The target is a LytTR family DNA-binding domain-containing protein from Bacilli.

Target sequence: MQDEIINNLKYCYDSIIKQKKYAKSLFKFSVNSTTYFIDINDILFIESSHIPHLLTLATVDSKYNFYGKISDIDKDYENLYKISRSCLVNPQNIKKIEFNKREIYLKENFVKKFSLSKSKFLKAYQP

Starting nanobody, numbered sequentially along the chain, as is the target: QVQLQESGGGLVQAGGSLRLSCAASGNTSSTPLMGWYRQAPGKEREFVAAITRGGNTNYADSVKGRFTISRDNAKNTVYLQMNSLKPEDTAVYYCASKLGTYWGQGTQVTVSS

In silico complex, binder last:
């Protein structure tokens, strides 16, 4: 009985904290007159497409296309890291880094190349 | 946005030591990976050291054993302890975050022979 009350109070507190973090963790983009909000924690990568200025955003279960610039997103969203001229990743979703091939392995078996200029900074993640 | 401010640079004799500081302000939730670069006159900016929030590090070969990067997460501050300084360490030292997306204004380190 008291354990259930304490657990319920902890759940309520955690829910309030999550709501505040969720508002700070949204990635915002627009398509025409519609604005979309995506949880950054779900974002695996954002990358350039074959169409100029059209970006692809991938989550664990969905992909979205919108117009934008990788460099602008890099500056505007501190939780999305520019690993090359054409790609941002959410470092939270990195599974491993293979430095010899300059590859970052993300959840859901995505692999993205990073620029050689990023290698030395990224090597701080080596155990 | 994150703002980075370096301090602690100066003039020192070869063999001496300096400690640089980099205070991060603004949205500091984005500083899981921070580091130092340096740029000597007429040369490209070069990597010096990087540190994760968890304390894992990487160093340029030219500074290994002489320089130590550390951080105080409560103060959102990264430090570079520079020992056994050589004239070739003379440069402007820049704090960086997000793989080089955010930079400080730099602090001059001059090592005299």
């Amino acid at each position: 009985m008291q354990d259930e009350i304490i657990n319920n109070l902890k759940y309520c507190y955690d829910s309030i904290i999550k709501q505040k973090k969720y508002a700070k963790s949204l990635f915002k983009f627009s398509v025409n007159s519609t604005t979309y909000f995506i949880d950054i924690n779900d974002i695996l990568f954002i990358e350039s497409s074959h169409i100029p200025h059209l970006l692809t955003l991938a989550t664990v279960d969905s992909k979205y296309n919108f117009y934008g610039k990788i460099s602008d997103i890099d500056k505007d969203y501190e939780n999305l890291y520019k690993i090359s001229r054409s790609c941002l990743v959410n470092p939270q979703n990195i599974k491993k880094i293979e430095f010899n091939k300059r590859e970052i392995y993300l959840k859901e078996n995505f692999v993205k190349k990073f620029s050689l200029s990023k290698s030395k900074f990224l090597k701080a993640y080596q155990p | 946005q994150v703002q980075l401010q370096e301090s602690g640079g100066g003039l020192v004799q070869a063999g001496g030591s300096l400690r640089l500081s980099c205070a991060a302000s603004g949205n500091t939730s984005s500083t899981p990976l921070m580091g130092w670069y340096r740029q000597a006159p007429g040369k490209e900016r070069e990597f010096v050291a990087a540190i994760t929030r968890g304390g894992n590090t990487n160093y340029a070969d030219s500074v290994k054993g002489r320089f130590t990067i550390s951080r105080d997460n409560a103060k959102n501050t990264v430090y570079l302890q520079m020992n056994s300084l050589k004239p070739e360490d003379t440069a402007v030292y820049y704090c960086a975050s997000k793989l080089g997306t955010y930079w400080g204004q730099g602090t001059q380190v001059t090592v005299s022979s």

Every structure and binding effect described here is a computer prediction, with nothing measured.

What happens when the nanobody takes M34Y/L99E? Predicted affinity falls steeply, and the model cannot place the binder reliably. M34, in CDR1, only grazes the target's F121, but L99, in CDR3, lies against the target's Y81, K118, F121 and L122. A charge in such greasy surroundings is probably costly, though the bulkier Y34 may share the blame.

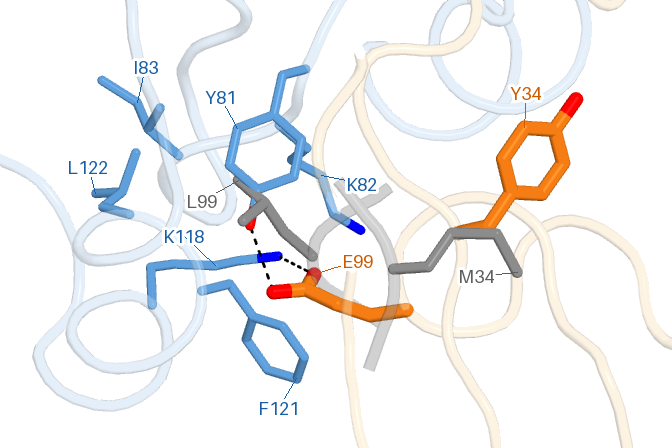
M34Y/L99E near target Y81, K118, F121 and L122, with old side chains gray, new ones orange and target residues blue. These views use one predicted model apiece and draw its polar contacts as dashes; a bond that most other predictions lack is treated as absent in the text.

How does A50Y, in CDR2, fare? It is predicted to be very harmful, leaving no trustworthy binding position. The binder's A50 rests its methyl group on the target's F121, and a large ring with a hydroxyl is presumably a poor substitute in that contact.

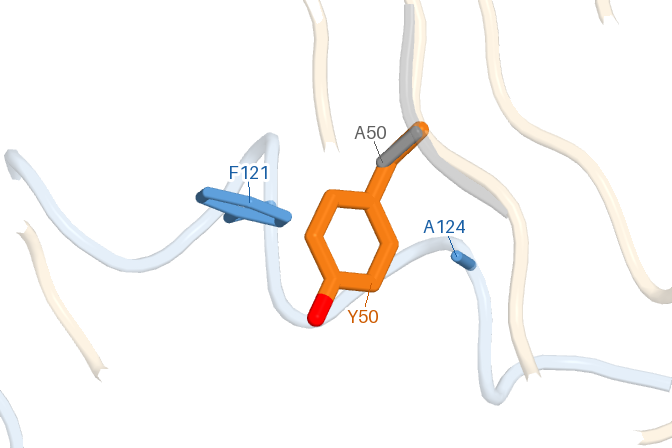
A50Y laid onto the earlier pose, beside target F121 and A124.

What about serine at the same spot, A50S? Predicted binding is again sharply reduced, with no dependable complex. Serine is only slightly bigger than alanine, so bulk is unlikely to be the whole story. The two rounds suggest that the target's F121 needs a neighbor here that is both small and nonpolar.

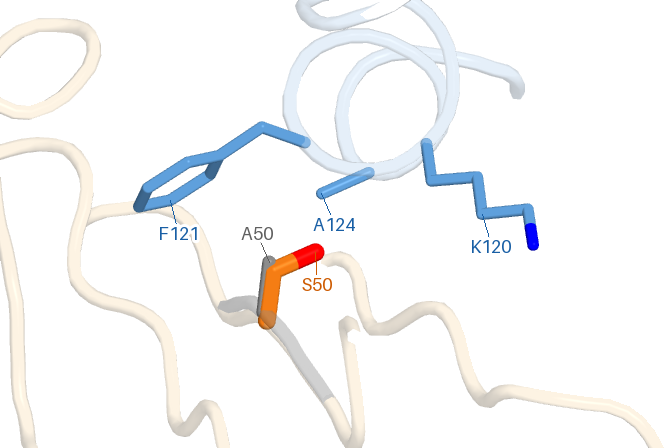
A50S laid onto the earlier pose, near target K120, F121 and A124.

Does T52V/T101S make a difference? Predicted binding is essentially unchanged, and the starting design remains the incumbent. In CDR2, valine touches the target's A124 and Y125 just as threonine did, so that hydroxyl seems dispensable. In CDR3, S101 gives up threonine's packing against the target's D74 and K75 but keeps the hydrogen bond to D74.

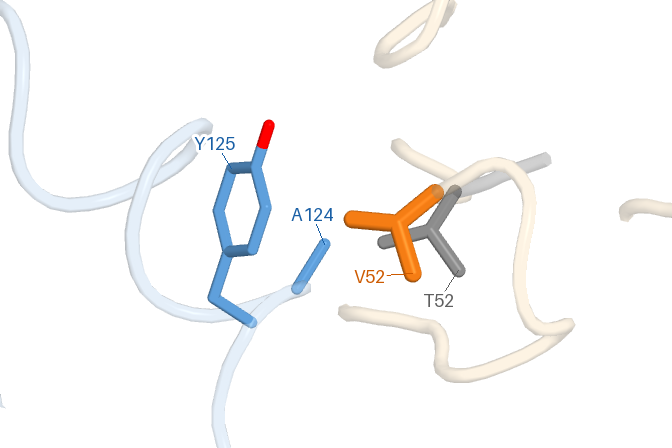
T52V next to target A124 and Y125.

Where does P32S/N58F lead? The design is far less likely to bind, by the model, which finds no convincing arrangement. The binder's P32, in CDR1, leans on the target's Y81, while N58, in CDR2, hydrogen-bonds to the backbone of the target's K120 and touches K123 and A124. Phenylalanine cannot make that bond and serine offers less nonpolar surface than proline, so either could be responsible.

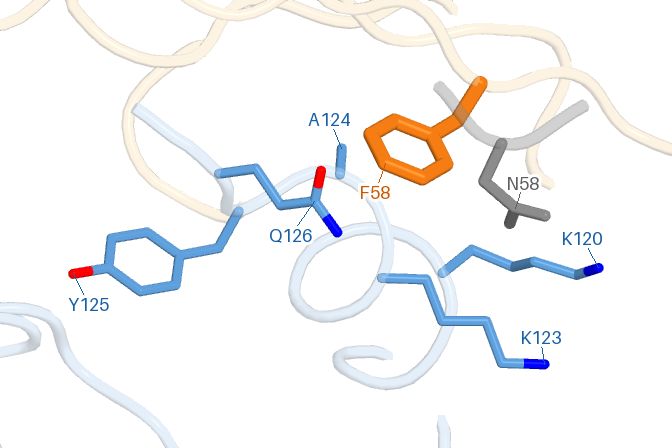
N58F with target K120 and K123 through Q126.

And N56A/T101I? Predicted affinity drops heavily, and the binder's placement becomes uncertain. N56, in CDR2, merely brushes the target's A124 and Y125. At binder position 101, isoleucine lacks the hydroxyl with which both threonine and serine bond to the target's D74. That loss is the likelier cause, although this round does not separate the changes.

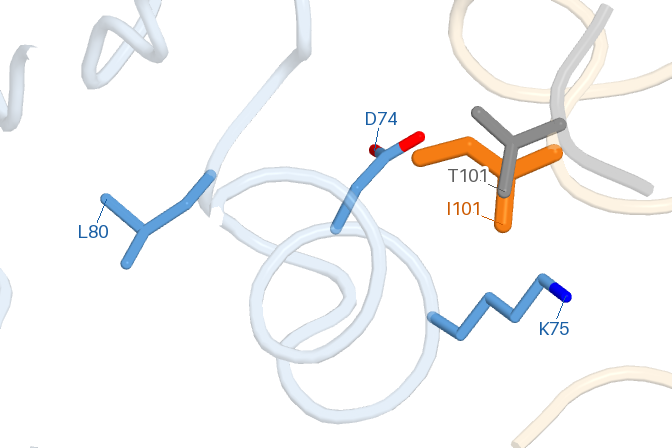
T101I laid onto the earlier pose, by target D74, K75 and L80.

What does Y102M do to CDR3? It is predicted to be harmless but no help, so it is not kept. The tyrosine hydrogen-bonds to the backbone of the target's K75 and touches K75 and E78, whereas methionine retains only the K75 packing. Other gains, including a backbone bond from the binder's L33 to the target's Y81, may offset the losses.

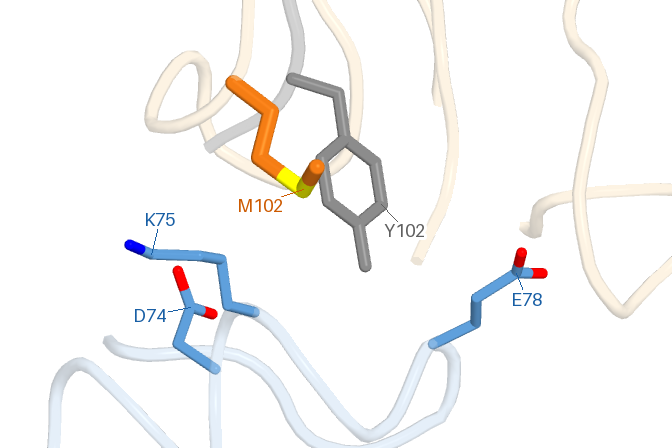
Y102M alongside target D74, K75 and E78.

How does CDR1 respond to P32L? The modelled interface improves, and this design becomes the incumbent. Where proline touched the target's Y81, leucine reaches the target's P91. The binder's N27 and S29 also gain backbone hydrogen bonds, to the target's E78 and Y81 respectively. Removing proline's rigid ring may let the loop settle against the target while leucine supplies a nonpolar contact.

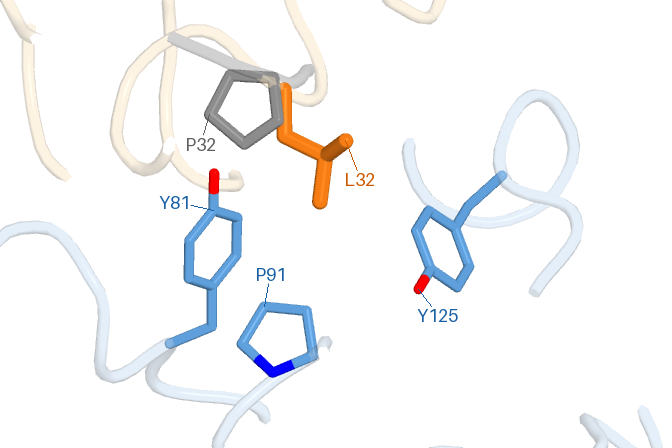
P32L among target Y81, P91 and Y125.

With L32 in place, what comes of L33I/L99A? Predicted binding is greatly reduced, and no credible docking emerges. The binder's L33, in CDR1, lies against the target's F121 and Y125, and L99 meets F121 too. Isoleucine branches closer to the backbone and alanine removes most of a side chain, so both could loosen the fit around that ring.

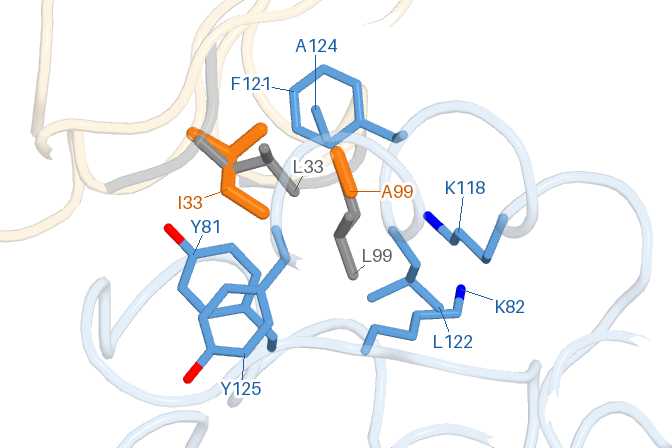
L33I/L99A with target Y81, K118, F121, L122 and Y125.

What does L33V do on its own? The modelled interface deteriorates badly. Valine still touches the target's Y125 but no longer F121, and the binder's S30 loses a hydrogen bond to the target's E78. Being hydrophobic is apparently not enough here: leucine's length and shape seem necessary to span both aromatic rings.

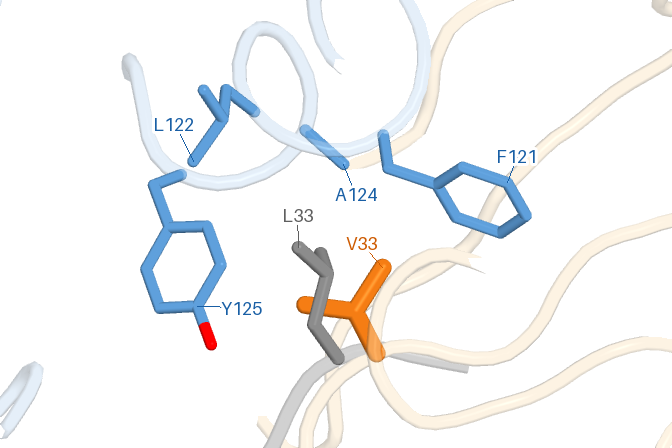
L33V near target F121, L122, A124 and Y125.

What is the effect of N56S/A96V? Predicted affinity rises, and both changes join L32 in the incumbent. S56, like the asparagine before it, hardly meets the target. V96, in CDR3, keeps alanine's contact with the target's F121, and the binder's L32 now touches the target's Y81. Valine may fill the space beside F121 more fully, but neither change is tested alone.

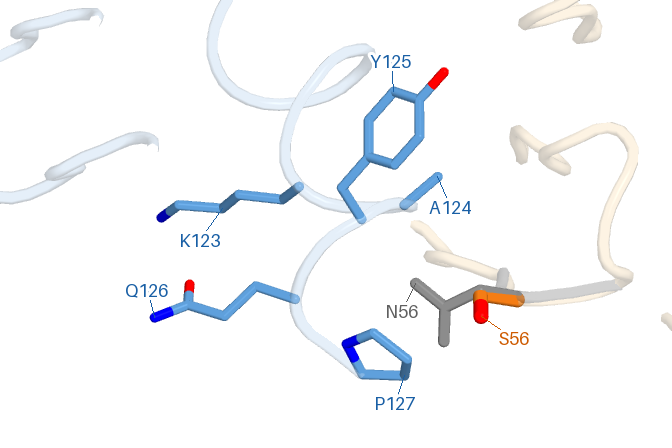
N56S by target residues K123 through P127.

How does the model judge T52M/S97V? Predicted binding is improved, and the pair is carried forward. The binder's T52 touched the target's A124 and Y125, and the longer methionine extends along Y125 to Q126. In CDR3, S97 had no steady contact, while valine just reaches the target's F121. The binder's Q1 and S29 gain hydrogen bonds to the target's E78 and N79 respectively, though N27 loses its bond to E78. Added nonpolar surface plausibly helps, but the credit cannot be divided.

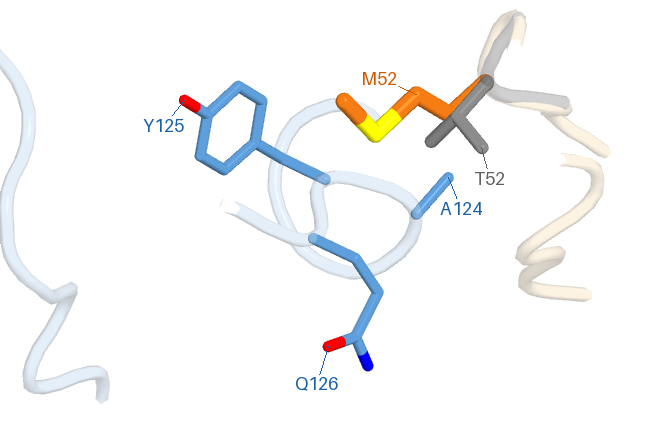
T52M beside target A124, Y125 and Q126.

What follows from L33D/A50I? The pair is predicted to be severely harmful, and the binder shifts on the target. D33 hydrogen-bonds to the target's Y125 and I50 meets A124 and Y125, but both lose the contact with F121 that leucine and alanine had. A charge at one position and extra bulk at the other probably suit that ring poorly, in keeping with earlier rounds.

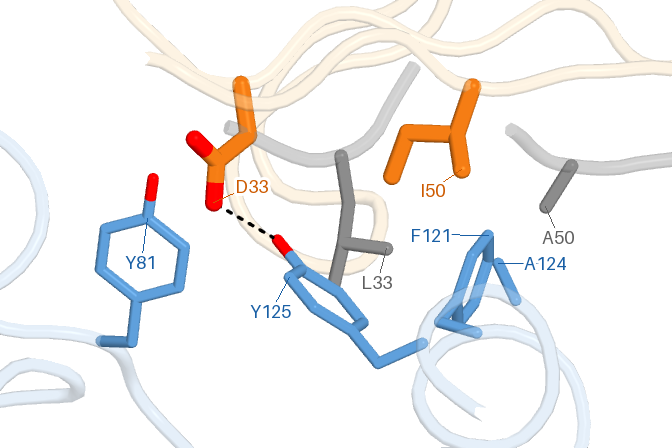
L33D/A50I with target Y81, F121, A124 and Y125.

Now, what of G35L/I51K? Binding becomes much less likely, by the model, which settles on no reliable complex. The binder's G35, in CDR1, only skims the target's F121, and I51, in CDR2, skims A124, so lost contacts explain little. Glycine may leave room that the ring needs, and position 51 usually faces a nanobody's core, where lysine would be unwelcome.

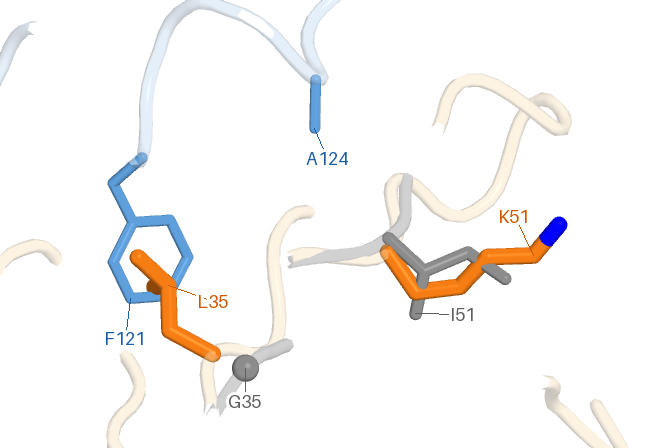
G35L/I51K laid onto the earlier pose, near target F121 and A124.

How do the same positions take G35Q/I51M? Predicted affinity falls a long way. Q35 hydrogen-bonds to the backbone of the target's F121 and touches F121 and Y125, while M51 has no steady contact. However, the binder moves, and its Q1, N27 and S29 lose contacts with the target's E78. The new side chain at 35 may win its contacts by displacing the binder, though M51 could contribute.

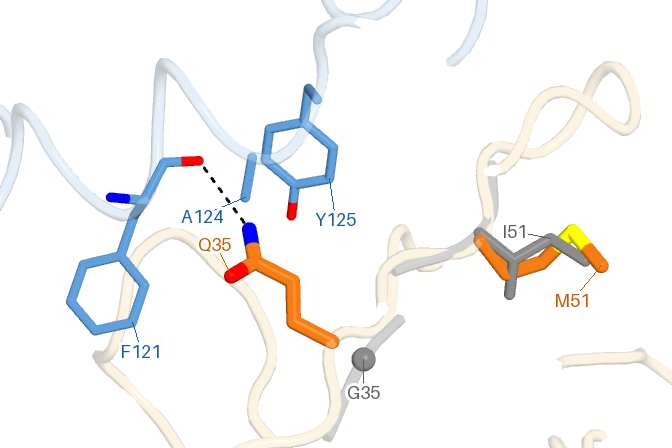
G35Q/I51M with target F121, A124 and Y125, the old binder laid onto the new pose.

What does S30H/T57I bring? The modelled interface deteriorates markedly. In CDR1, histidine keeps serine's backbone bond to the target's Y81 but loses its hydrogen bond to E78, and the neighboring S29 lets go of the target's N79. Position 57, in CDR2, is at the fringe of the interface with either residue. A disturbed polar network around CDR1 is thus the likelier explanation, though an unproven one.

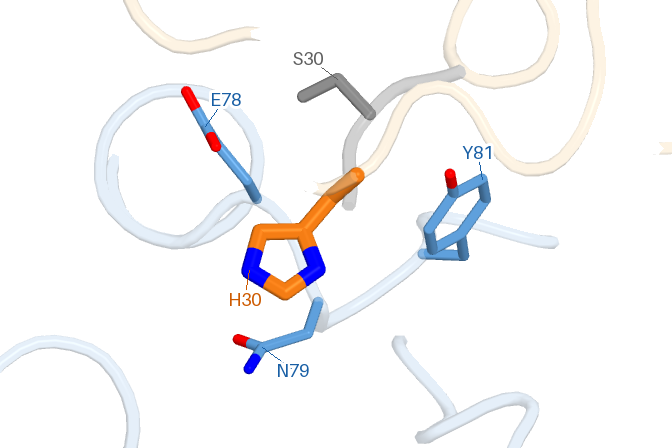
S30H near target E78, N79 and Y81.

How does S29A/G35D turn out? Predicted binding is strongly reduced, and the binder changes position. Its S29 touched the target's E78 and hydrogen-bonded to N79 and Y81, whereas alanine holds no steady contact. D35, like the glycine, only grazes the target, but puts a charge near F121. Either the missing hydroxyl or the added side chain could drive the move.

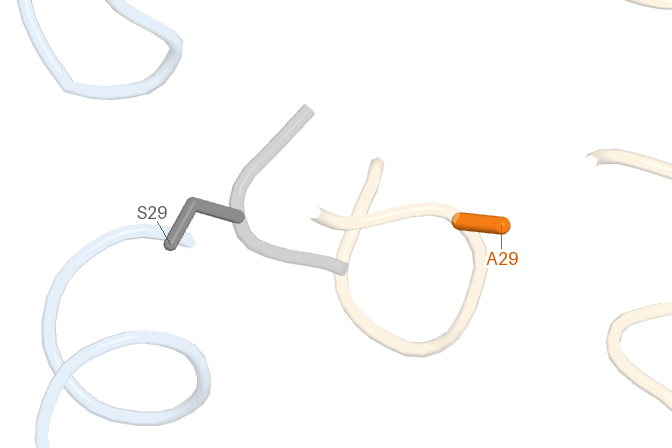
S29A with the old binder laid onto the new pose, and no target residue close enough to be drawn.

The best design overall carries P32L/T52M/N56S/A96V/S97V. It has a confidently modelled interface and is far more likely to bind than the start, by the model.

Its sequence is: QVQLQESGGGLVQAGGSLRLSCAASGNTSSTLLMGWYRQAPGKEREFVAAIMRGGSTNYADSVKGRFTISRDNAKNTVYLQMNSLKPEDTAVYYCVVKLGTYWGQGTQVTVSS

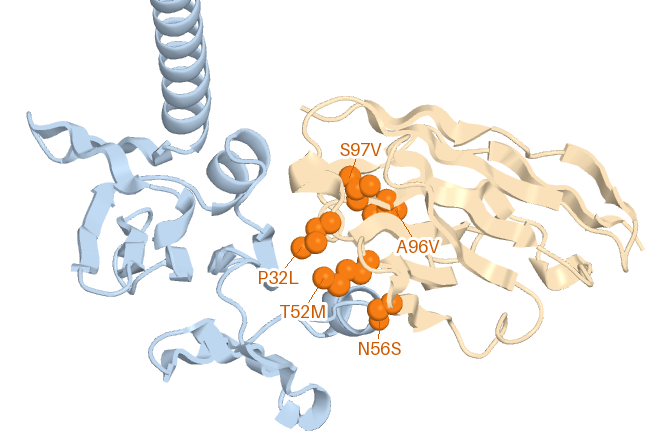
The whole final complex, with the target pale blue, the binder pale orange and side chains that differ from the start as orange spheres.

So what does this target want from a binder? The predictions favor a closely fitted nonpolar cradle for its F121, built from the binder's L33, Y37, A50, V96 and L99. They favor leucine at 33 and alanine at 50 most clearly, and, on evidence from paired changes, leucine at 99 and glycine at 35. At the edges, they favor the binder's L32 against the target's P91 and Y125, and M52 against Y125 and Q126.

Around that core, the predictions favor hydrogen-bonding groups. The binder's S29 and S30 engage the target's E78, N79 and Y81, its N58 and S56 bond to the backbone of the target's K120 and A124 respectively, and a small hydroxyl side chain at 101 meets the target's D74. The binder's K98, never varied, forms a salt bridge with D74 and bonds to the target's backbone at D74, Y77 and L80. Position 102 appears more forgiving.

The things to avoid, by these predictions, are charged or polar groups in the cradle, shortened leucines, bulk at 35 or 50, and changes that strip away the surrounding hydrogen bonds.